Designing a minibinder against a bacterial PAP2/haloperoxidase domain

This site asks one small protein to satisfy two kinds of surface: a largely hydrophobic stretch of helix, and a neighboring patch where charged, polar and aromatic side chains mix. The target is a bacterial phosphatidic acid phosphatase type 2/haloperoxidase domain-containing protein, and the binder has 63 residues in three helices. All structures and binding outcomes here are predicted, and none has been measured.

Target sequence: MTHEDVFRPVQLVAPAVLLGTGTAIHCFAHESLDYAVSDRFAAWRGTAPEFEADDYVQYLPYAFVLGLGFLGPEADHKFWERTVEVAFTAASLVIVTQSMKHLISSPRPNGADDHSFPSGHTATAFAGAELVRMEYGLCWGAAAYTIATGVAFLRIYNRWHYFSDVVAGAGVGILCAHIGEWLLPPVKRLLGPDVALAPTLDPVSGGVCATLAMKF

Starting binder: LEEVKNALKLILIATLAGQIIVGNPDESPEEIKEKVEEATEEVEEMDEDELFELFMKLDKAQR

Predicted structure:
């Protein structure tokens, strides 16, 4: 069955549940559940150094989104379409996560700053995983979500985030992946058969669309 | 490989645009457009090493 890129209300269920749960824990169980989880991970890690794989692995689902289609698995979209989805997903992630971090100002477990809620690495990884699921189906999606869950685990293990931060981050990530999906059909209409002559309609996104058309 | 390089450029431009929007909430859409256009021109001129450095810079800023 061909997947359509249009908004469907069911697409908001997982983001709402994850964001709602993460926010509820942050507001009502931060000093109990978040601290308990953080202290348990700290006790487990002890004096061991950080395991910084999460700084790189968060991007692995994007390599799957863009690259698997060249290796055998059939992609739902062409390479340029997948690139546009990733680009809009990335822009959405920056806007949403940075806005929330500044608005909420939650101190991190390691004391580095007050930009703990929500987890940016977790959001990045889960957005990529949802893009993989939408593009290549459940089996590849499950692999990507396993990777994203490992990233969330490492954020807590490395003392960068609380449990609520990664739960909320996962919700943000899934939402932003769908934002990237929802923005693809308008771009395709603008780029139609006359890709090099497509009109520029939005100062920010229009400039990106014209650049894409000229390169692909 | 050239397609992959172009894909990275587009993704980095989109990431920069997001940062420009968030970092400049009081600026007009026209001012935001000008900043995004300048960033787009800079990224289009970048070689592979410059693109990697930009990626690392943006990754750090997003933490």
């Amino acid at each position: 069955m061909t997947h359509e890129d249009v908004f469907r209300p069911v697409q908001l269920v997982a983001p709402a549940v994850l964001l709602g749960t993460g926010t509820a824990i942050h507001c009502f169980a931060h000093e109990s559940l978040d601290y308990a989880v953080s202290d348990r991970f700290a006790a487990w890690r002890g004096t061991a150094p950080e395991f910084e794989a999460d700084d790189y692995v968060q991007y692995l689902p994007y390599a799957f989104v863009l690259g698997l289609g060249f290796l055998g698995p059939e992609a739902d979209h062409k390479f340029w379409e997948r690139t546009v989805e990733v680009a809009f997903t990335a822009a959405s992630l920056v806007i949403v996560t940075q806005s929330m971090k500044h608005l909420i100002s939650s101190p991190r477990p390691n004391g580095a700053d007050d930009h703990s809620f929500p987890s940016g690495h977790t959001a990045t990884a889960f957005a990529g995983a949802e893009l993989v699921r939408m593009e290549y189906g459940l089996c590849w999606g499950a692999a990507a979500y396993t990777i994203a869950t490992g990233v969330a685990f490492l954020r807590i293990y490395n003392r960068w985030h609380y449990f609520s931060d990664v739960v909320a981050g996962a919700g943000v990530g899934i939402l932003c992946a769908h934002i990237g999906e929802w923005l693809l059909p308008p771009v395709k209409r603008l780029l139609g058969p006359d890709v090099a002559l497509a009109p520029t309609l939005d100062p920010v996104s229009g400039g990106v669309c014209a650049t894409l058309a000229m390169k692909f | 490989l050239e397609e992959v390089k172009n894909a990275l450029k587009l993704i980095l431009i989109a990431t920069l645009a997001g940062q420009i929007i968030v970092g400049n909430p009081d600026e007009s859409p026209e001012e935001i457009k000008e900043k995004v256009e300048e960033a787009t021109e800079e990224v289009e001129e970048m070689d592979e090493d410059e693109l990697f450095e930009l990626f690392m810079k943006l990754d750090k800023a997003q933490r």

Each candidate is made from, and compared with, the best design so far, called the reference. Swaps are always in the binder.

The first candidate, Ile13→Thr/Ala14→Leu/Ile32→Lys/Phe55→Val, scores below the starting reference. In helix 1, Leu14 keeps the contact with target Ala87 and adds Phe88, while Val55 in helix 3 still meets target Tyr59. Positions 13 and 32 give up faint contacts. Elsewhere, binder Gln62 loses its backbone hydrogen bond to target Gln98, and binder Asp59 gains a hydrogen bond to target His121 but sits near target Asp55. That repulsion may help outweigh the gains.

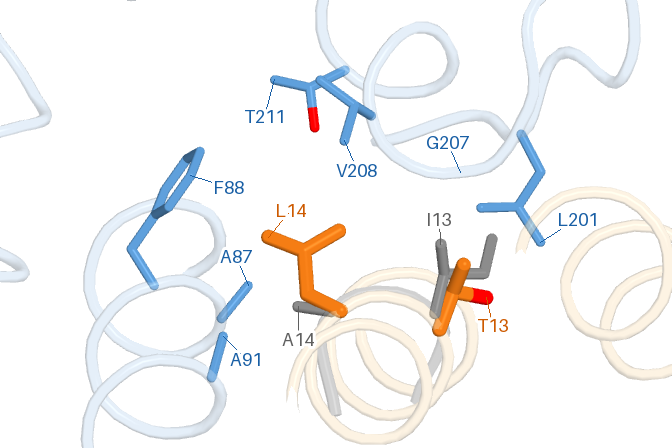
Ala14→Leu and Ile13→Thr, with old side chains in gray, new ones in orange, and target residues including Ala87, Phe88 and Val208 in blue. Dashes in these pictures mark polar contacts in a single prediction; some don't hold up in repeat predictions, and the text doesn't count them.

With Glu3→Lys/Asn6→Lys/Gly18→Ala/Lys33→Glu, predicted binding is much weaker, and no reliable complex emerges. In the reference, Glu3, Asn6 and Lys33 rest against target Phe79, Lys215 and Pro203, respectively. Lys6 could repel target Lys215, and a methyl group at position 18 could crowd target Ala91, Val94 and Ile95, which the glycine skims.

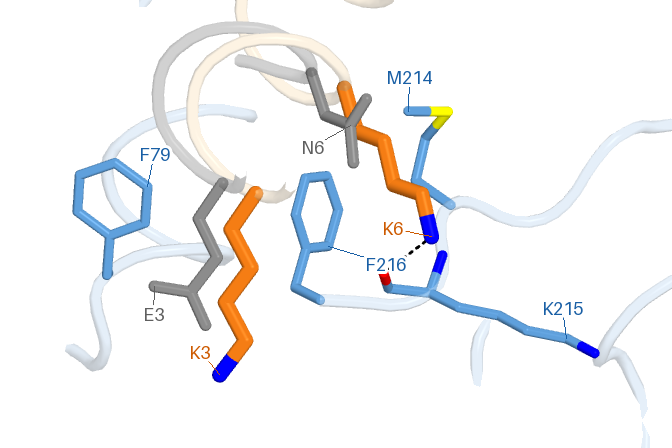
Asn6→Lys and Glu3→Lys beside target Phe79, Met214, Lys215 and Phe216.

Ile13→Lys/Arg63→Tyr is a far poorer predicted binder. The terminal Arg63 forms a salt bridge with target Asp55; tyrosine substitutes a hydrogen bond and adds contacts with target Lys101 and Trp160. Lys13 finds no lasting partner, and binder Leu10 loses target Leu212. Losing the ion pair or placing a charge near hydrophobic surface may be costly, though the contacts do not readily explain so large a drop.

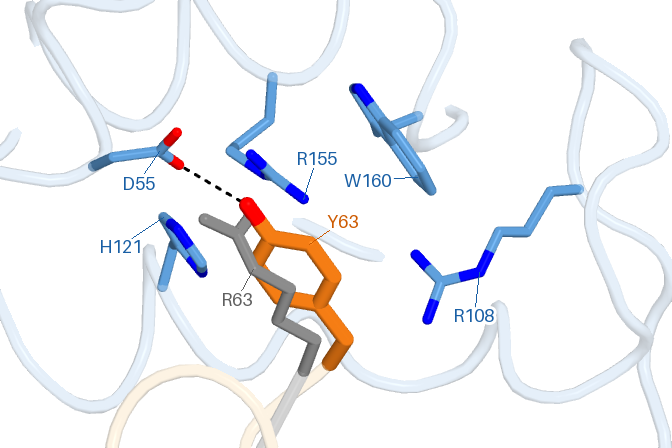
Arg63→Tyr among target Asp55, Arg108, His121, Arg155 and Trp160.

Asn6→Arg/Asp59→Trp is predicted to impair binding severely, leaving the binder's placement uncertain. Asp59, in helix 3, hydrogen-bonds to target Gln58 and Tyr59 in the reference, and a bulky indole may not fit there. Arg6 would also bring a positive charge toward target Lys215.

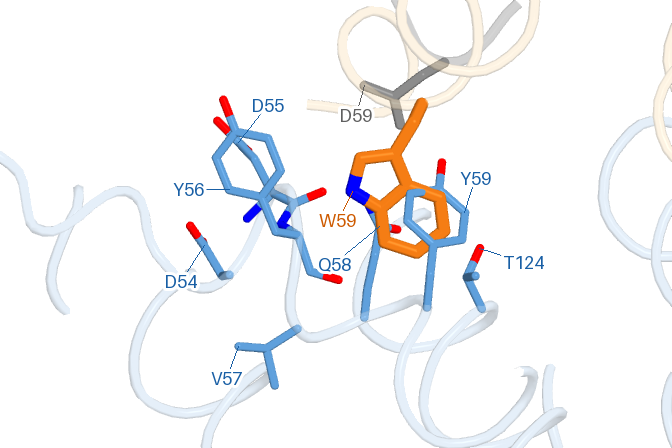
Asp59→Trp, laid onto the reference pose, near target Asp55, Gln58 and Tyr59.

Glu3→Pro/Asn6→Ser/Ala14→Lys/Gln62→Phe scores far below the reference. With no dependable model, only the old contacts offer clues. Ala14 lies against target Ala87, where lysine would probably bury a charge. Proline could disturb the start of helix 1, and phenylalanine replaces a polar tail residue that meets target Val94 and Gln98.

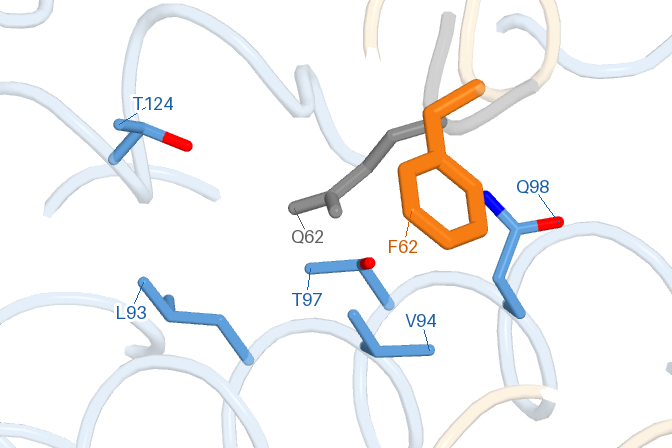
Gln62→Phe, laid onto the reference pose, near target Val94, Thr97 and Gln98.

The combination Val4→Lys/Lys33→Phe/Phe55→Val/Asp59→Leu is predicted to be very harmful and yields no trustworthy pose. Both Phe55 and Asp59 lean on target Tyr59 in the reference. Shrinking one and removing the other's side-chain hydrogen bonds plausibly loosens helix 3, although the swaps in helices 1 and 2 may contribute.

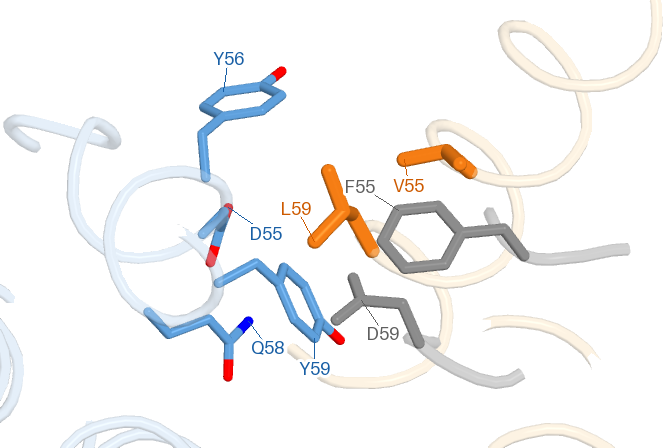
Asp59→Leu and Phe55→Val beside target Asp55, Tyr56, Gln58 and Tyr59.

Asn6→Met/Asp59→His/Gln62→Asn/Arg63→Pro scores above the reference and replaces it, so all four swaps carry forward. The pose shifts. His59 keeps the hydrogen bond to target Tyr59 and settles against target Asp55, which may suit histidine better than another carboxylate. Pro63 gives up the salt bridge but retains the backbone hydrogen bond to target Arg108, lies against Trp160 and removes a positive charge from beside Arg155. Asn62 hydrogen-bonds to target Gln98, while Met6 only brushes the target. Relief of charge repulsion is a reasonable explanation, but no swap is tested alone.

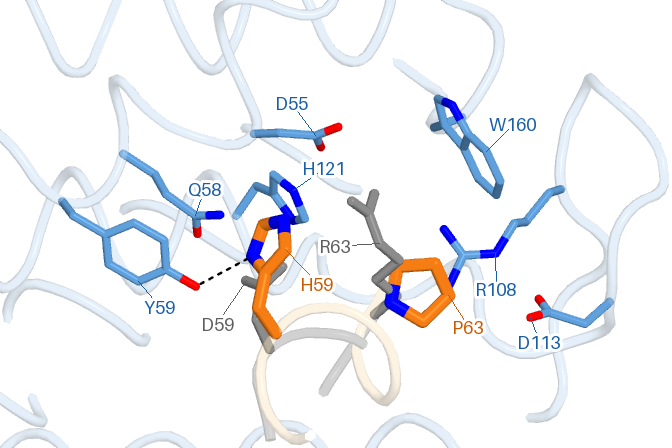
Arg63→Pro and Asp59→His among target Asp55, Tyr59, Arg108 and Trp160.

For Glu3→Lys/Ile13→Val, predicted binding is much weaker than for the new reference, and the complex is poorly defined. Ile13 has no stable target contact in that reference, whereas Glu3 lies on target Phe79. Lys3 has now appeared in two large setbacks, perhaps because an acid better suits the start of a helix. However, valine also favors helices less than isoleucine does.

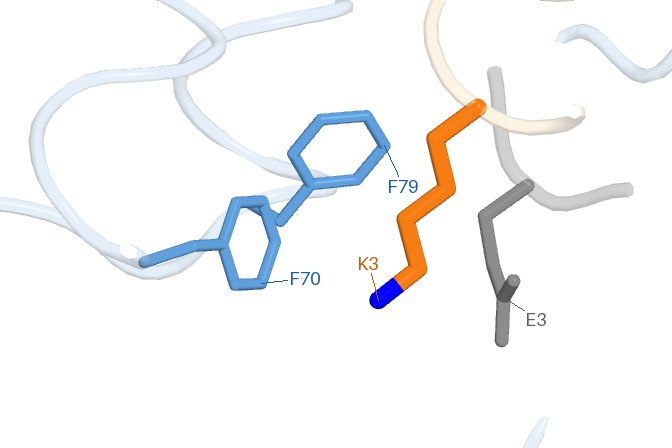
Glu3→Lys with target Phe70 and Phe79.

Ala7→Tyr/Ile21→Val is predicted to impair binding greatly, with no convincing docked arrangement. Ala7 fits against target Phe79 and Thr83, where a tyrosine ring may be too large. Farther along helix 1, valine shortens a side chain that reaches target Ile95.

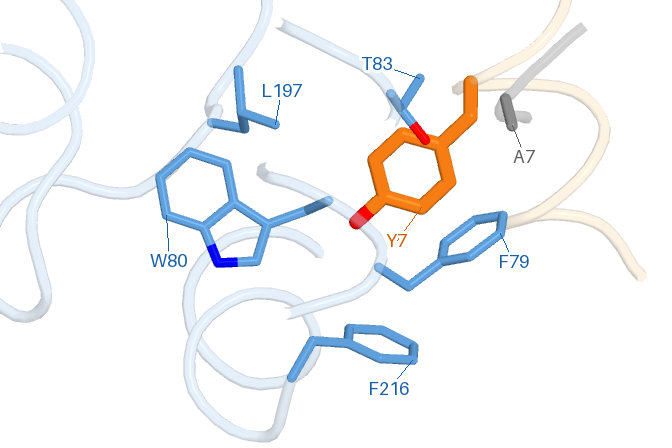
Ala7→Tyr near target Phe79, Trp80 and Thr83.

Ala7→Asn/Val22→Tyr/Glu44→Thr/Asn62→Tyr makes a much poorer predicted binder that cannot be placed reliably. Asn7 brings a polar amide to the alanine's close contact. The tyrosines add bulk where Val22 meets target Ile95 and Gln98 and where Asn62 hydrogen-bonds to that same glutamine. Any of these could spoil the fit; Glu44, in helix 2, has no persistent contact to lose.

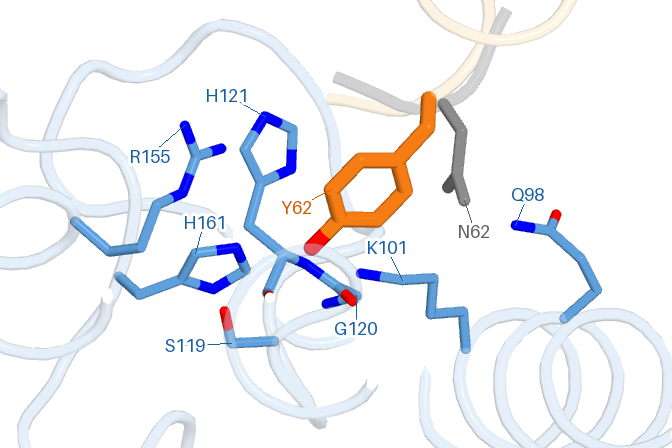
Asn62→Tyr, laid onto the reference pose, near target Gln98, Lys101 and His121.

Thr15→Ala/Ala61→Gln is predicted to improve binding and becomes the reference. Thr15 grazes target Ala90 and Val94, and Ala15 grazes only the valine. Position 61, in helix 3, makes no steady contact before or after. The visible gain lies elsewhere, in a hydrogen bond from the binder's Pro63 backbone to target Arg155. Alanine may stabilize helix 1, or either swap may adjust how the tail sits.

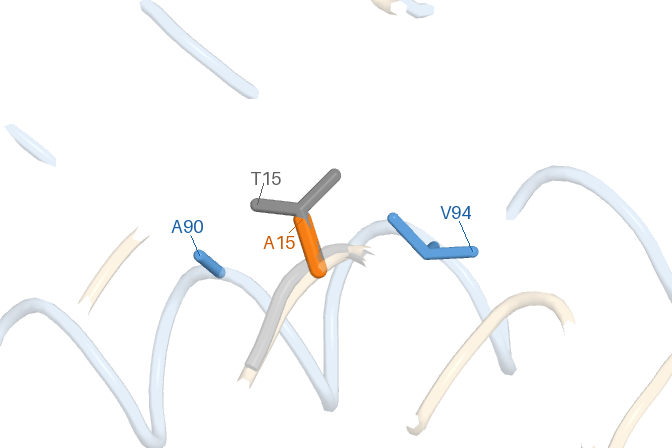
Thr15→Ala beside target Ala90 and Val94.

Leu10→Gly/Ala15→Glu scores far below this reference. Leu10 covers target Thr83, Val84 and Ala87, while glycine hardly reaches Ala87. Glu15 presses a charged side chain against the target's nonpolar Ala90 and Val94. The binder shifts, and Pro63 loses its bond to target Arg155. Lost hydrophobic packing, a more flexible helix and a poorly solvated charge could all contribute.

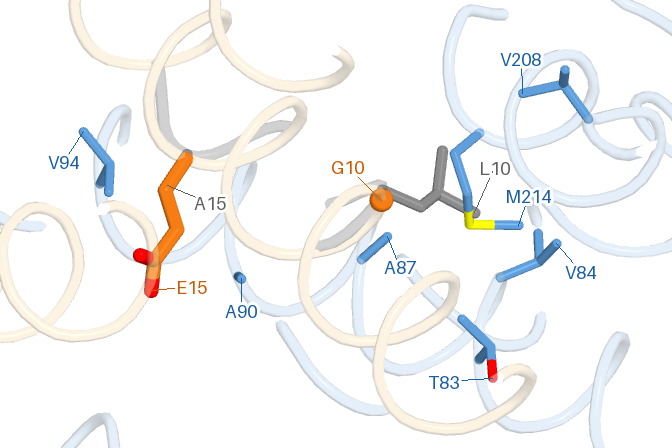
Leu10→Gly and Ala15→Glu along target Thr83, Val84, Ala87, Ala90 and Val94.

Predicted binding is much weaker with Ala7→Arg/Ile11→Phe/Glu37→Gln/Pro63→Arg, which gives no credible pose. Arg7 and Phe11 probably overfill the helix 1 face where Ala7 meets target Phe79 and Thr83, and Ile11 meets target Val86 and Ala87. Arg63 would return a positive charge to the vicinity of target Arg155. Glu37 has no regular partner on the target.

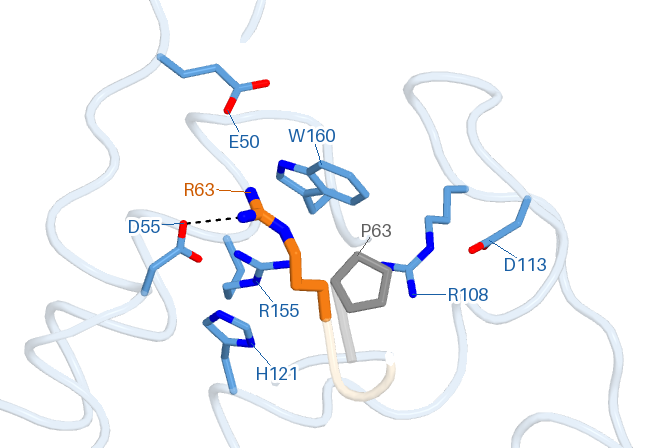
Pro63→Arg among target Asp55, Arg108, Arg155 and Trp160.

Ala7→Val/Leu10→Arg/Ile11→Asn/Phe55→Tyr is predicted to be very harmful, and its binding mode is unresolved. Leu10 and Ile11 both pack around target Ala87, so charged and polar replacements likely dismantle that hydrophobic contact. The effects of branching at position 7 and of a new hydroxyl near target Tyr59 cannot be separated out.

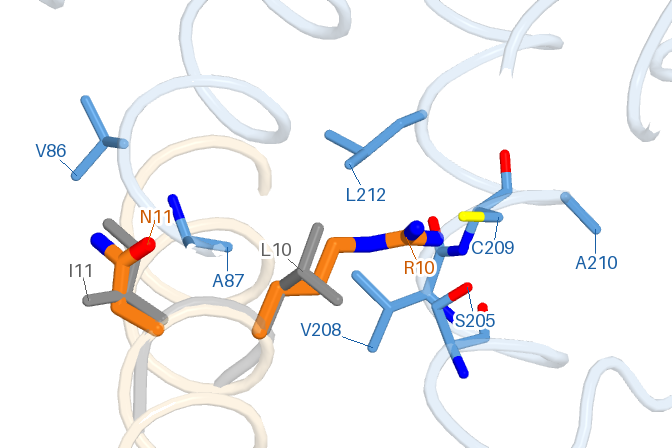
Leu10→Arg and Ile11→Asn, laid onto the reference pose, near target Val86, Ala87, Val208 and Leu212.

Glu3→Asp/Ile13→Arg/Val22→Phe/Phe55→Asp is a far poorer predicted binder, with no well-supported complex. Asp55 in the binder puts a carboxylate where an aromatic ring lay on target Tyr59. Phe22 may crowd target Ile95, and the shorter Asp3 may not reach target Phe79. Position 13 has no steady contact in the reference to explain its part.

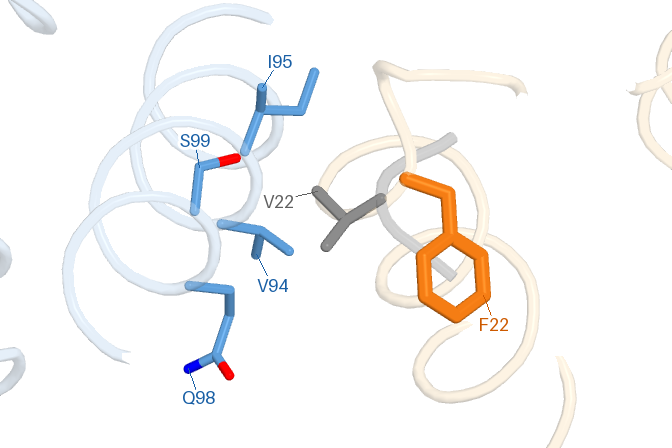
Val22→Phe, laid onto the reference pose, near target Val94, Ile95, Gln98 and Ser99.

The best design overall carries Asn6→Met/Thr15→Ala/Asp59→His/Ala61→Gln/Gln62→Asn/Arg63→Pro. It is a better predicted binder than the start, and its interface is modelled with confidence.

Final binder: LEEVKMALKLILIAALAGQIIVGNPDESPEEIKEKVEEATEEVEEMDEDELFELFMKLHKQNP

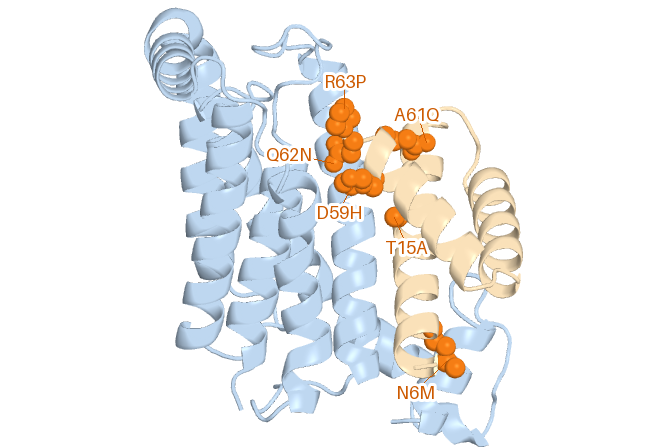
The whole final complex, with the target in pale blue, the binder in pale orange and side chains that differ from the start as orange spheres.

The predictions favor a binder whose first helix lays a mostly nonpolar face along the target from Phe79 to Ile95. On the binder, that means small residues at 7 and 14, aliphatic ones at 10, 11, 21 and 22, and Glu3 and Gln19 kept against target Phe79 and Val94. In helix 3, they favor aromatic Phe55 and hydrogen-bonding His59 on target Tyr59. At the tail, Pro63 rests on target Trp160 while its backbone engages Arg108 and Arg155.

Because the swaps come in groups, preferences at single positions remain inferences. Taken together, the predictions argue against bulk at binder positions 7 and 22, charge or lost packing on the nonpolar face of helix 1, lysine at position 3, and like charges beside target Asp55 or Arg155.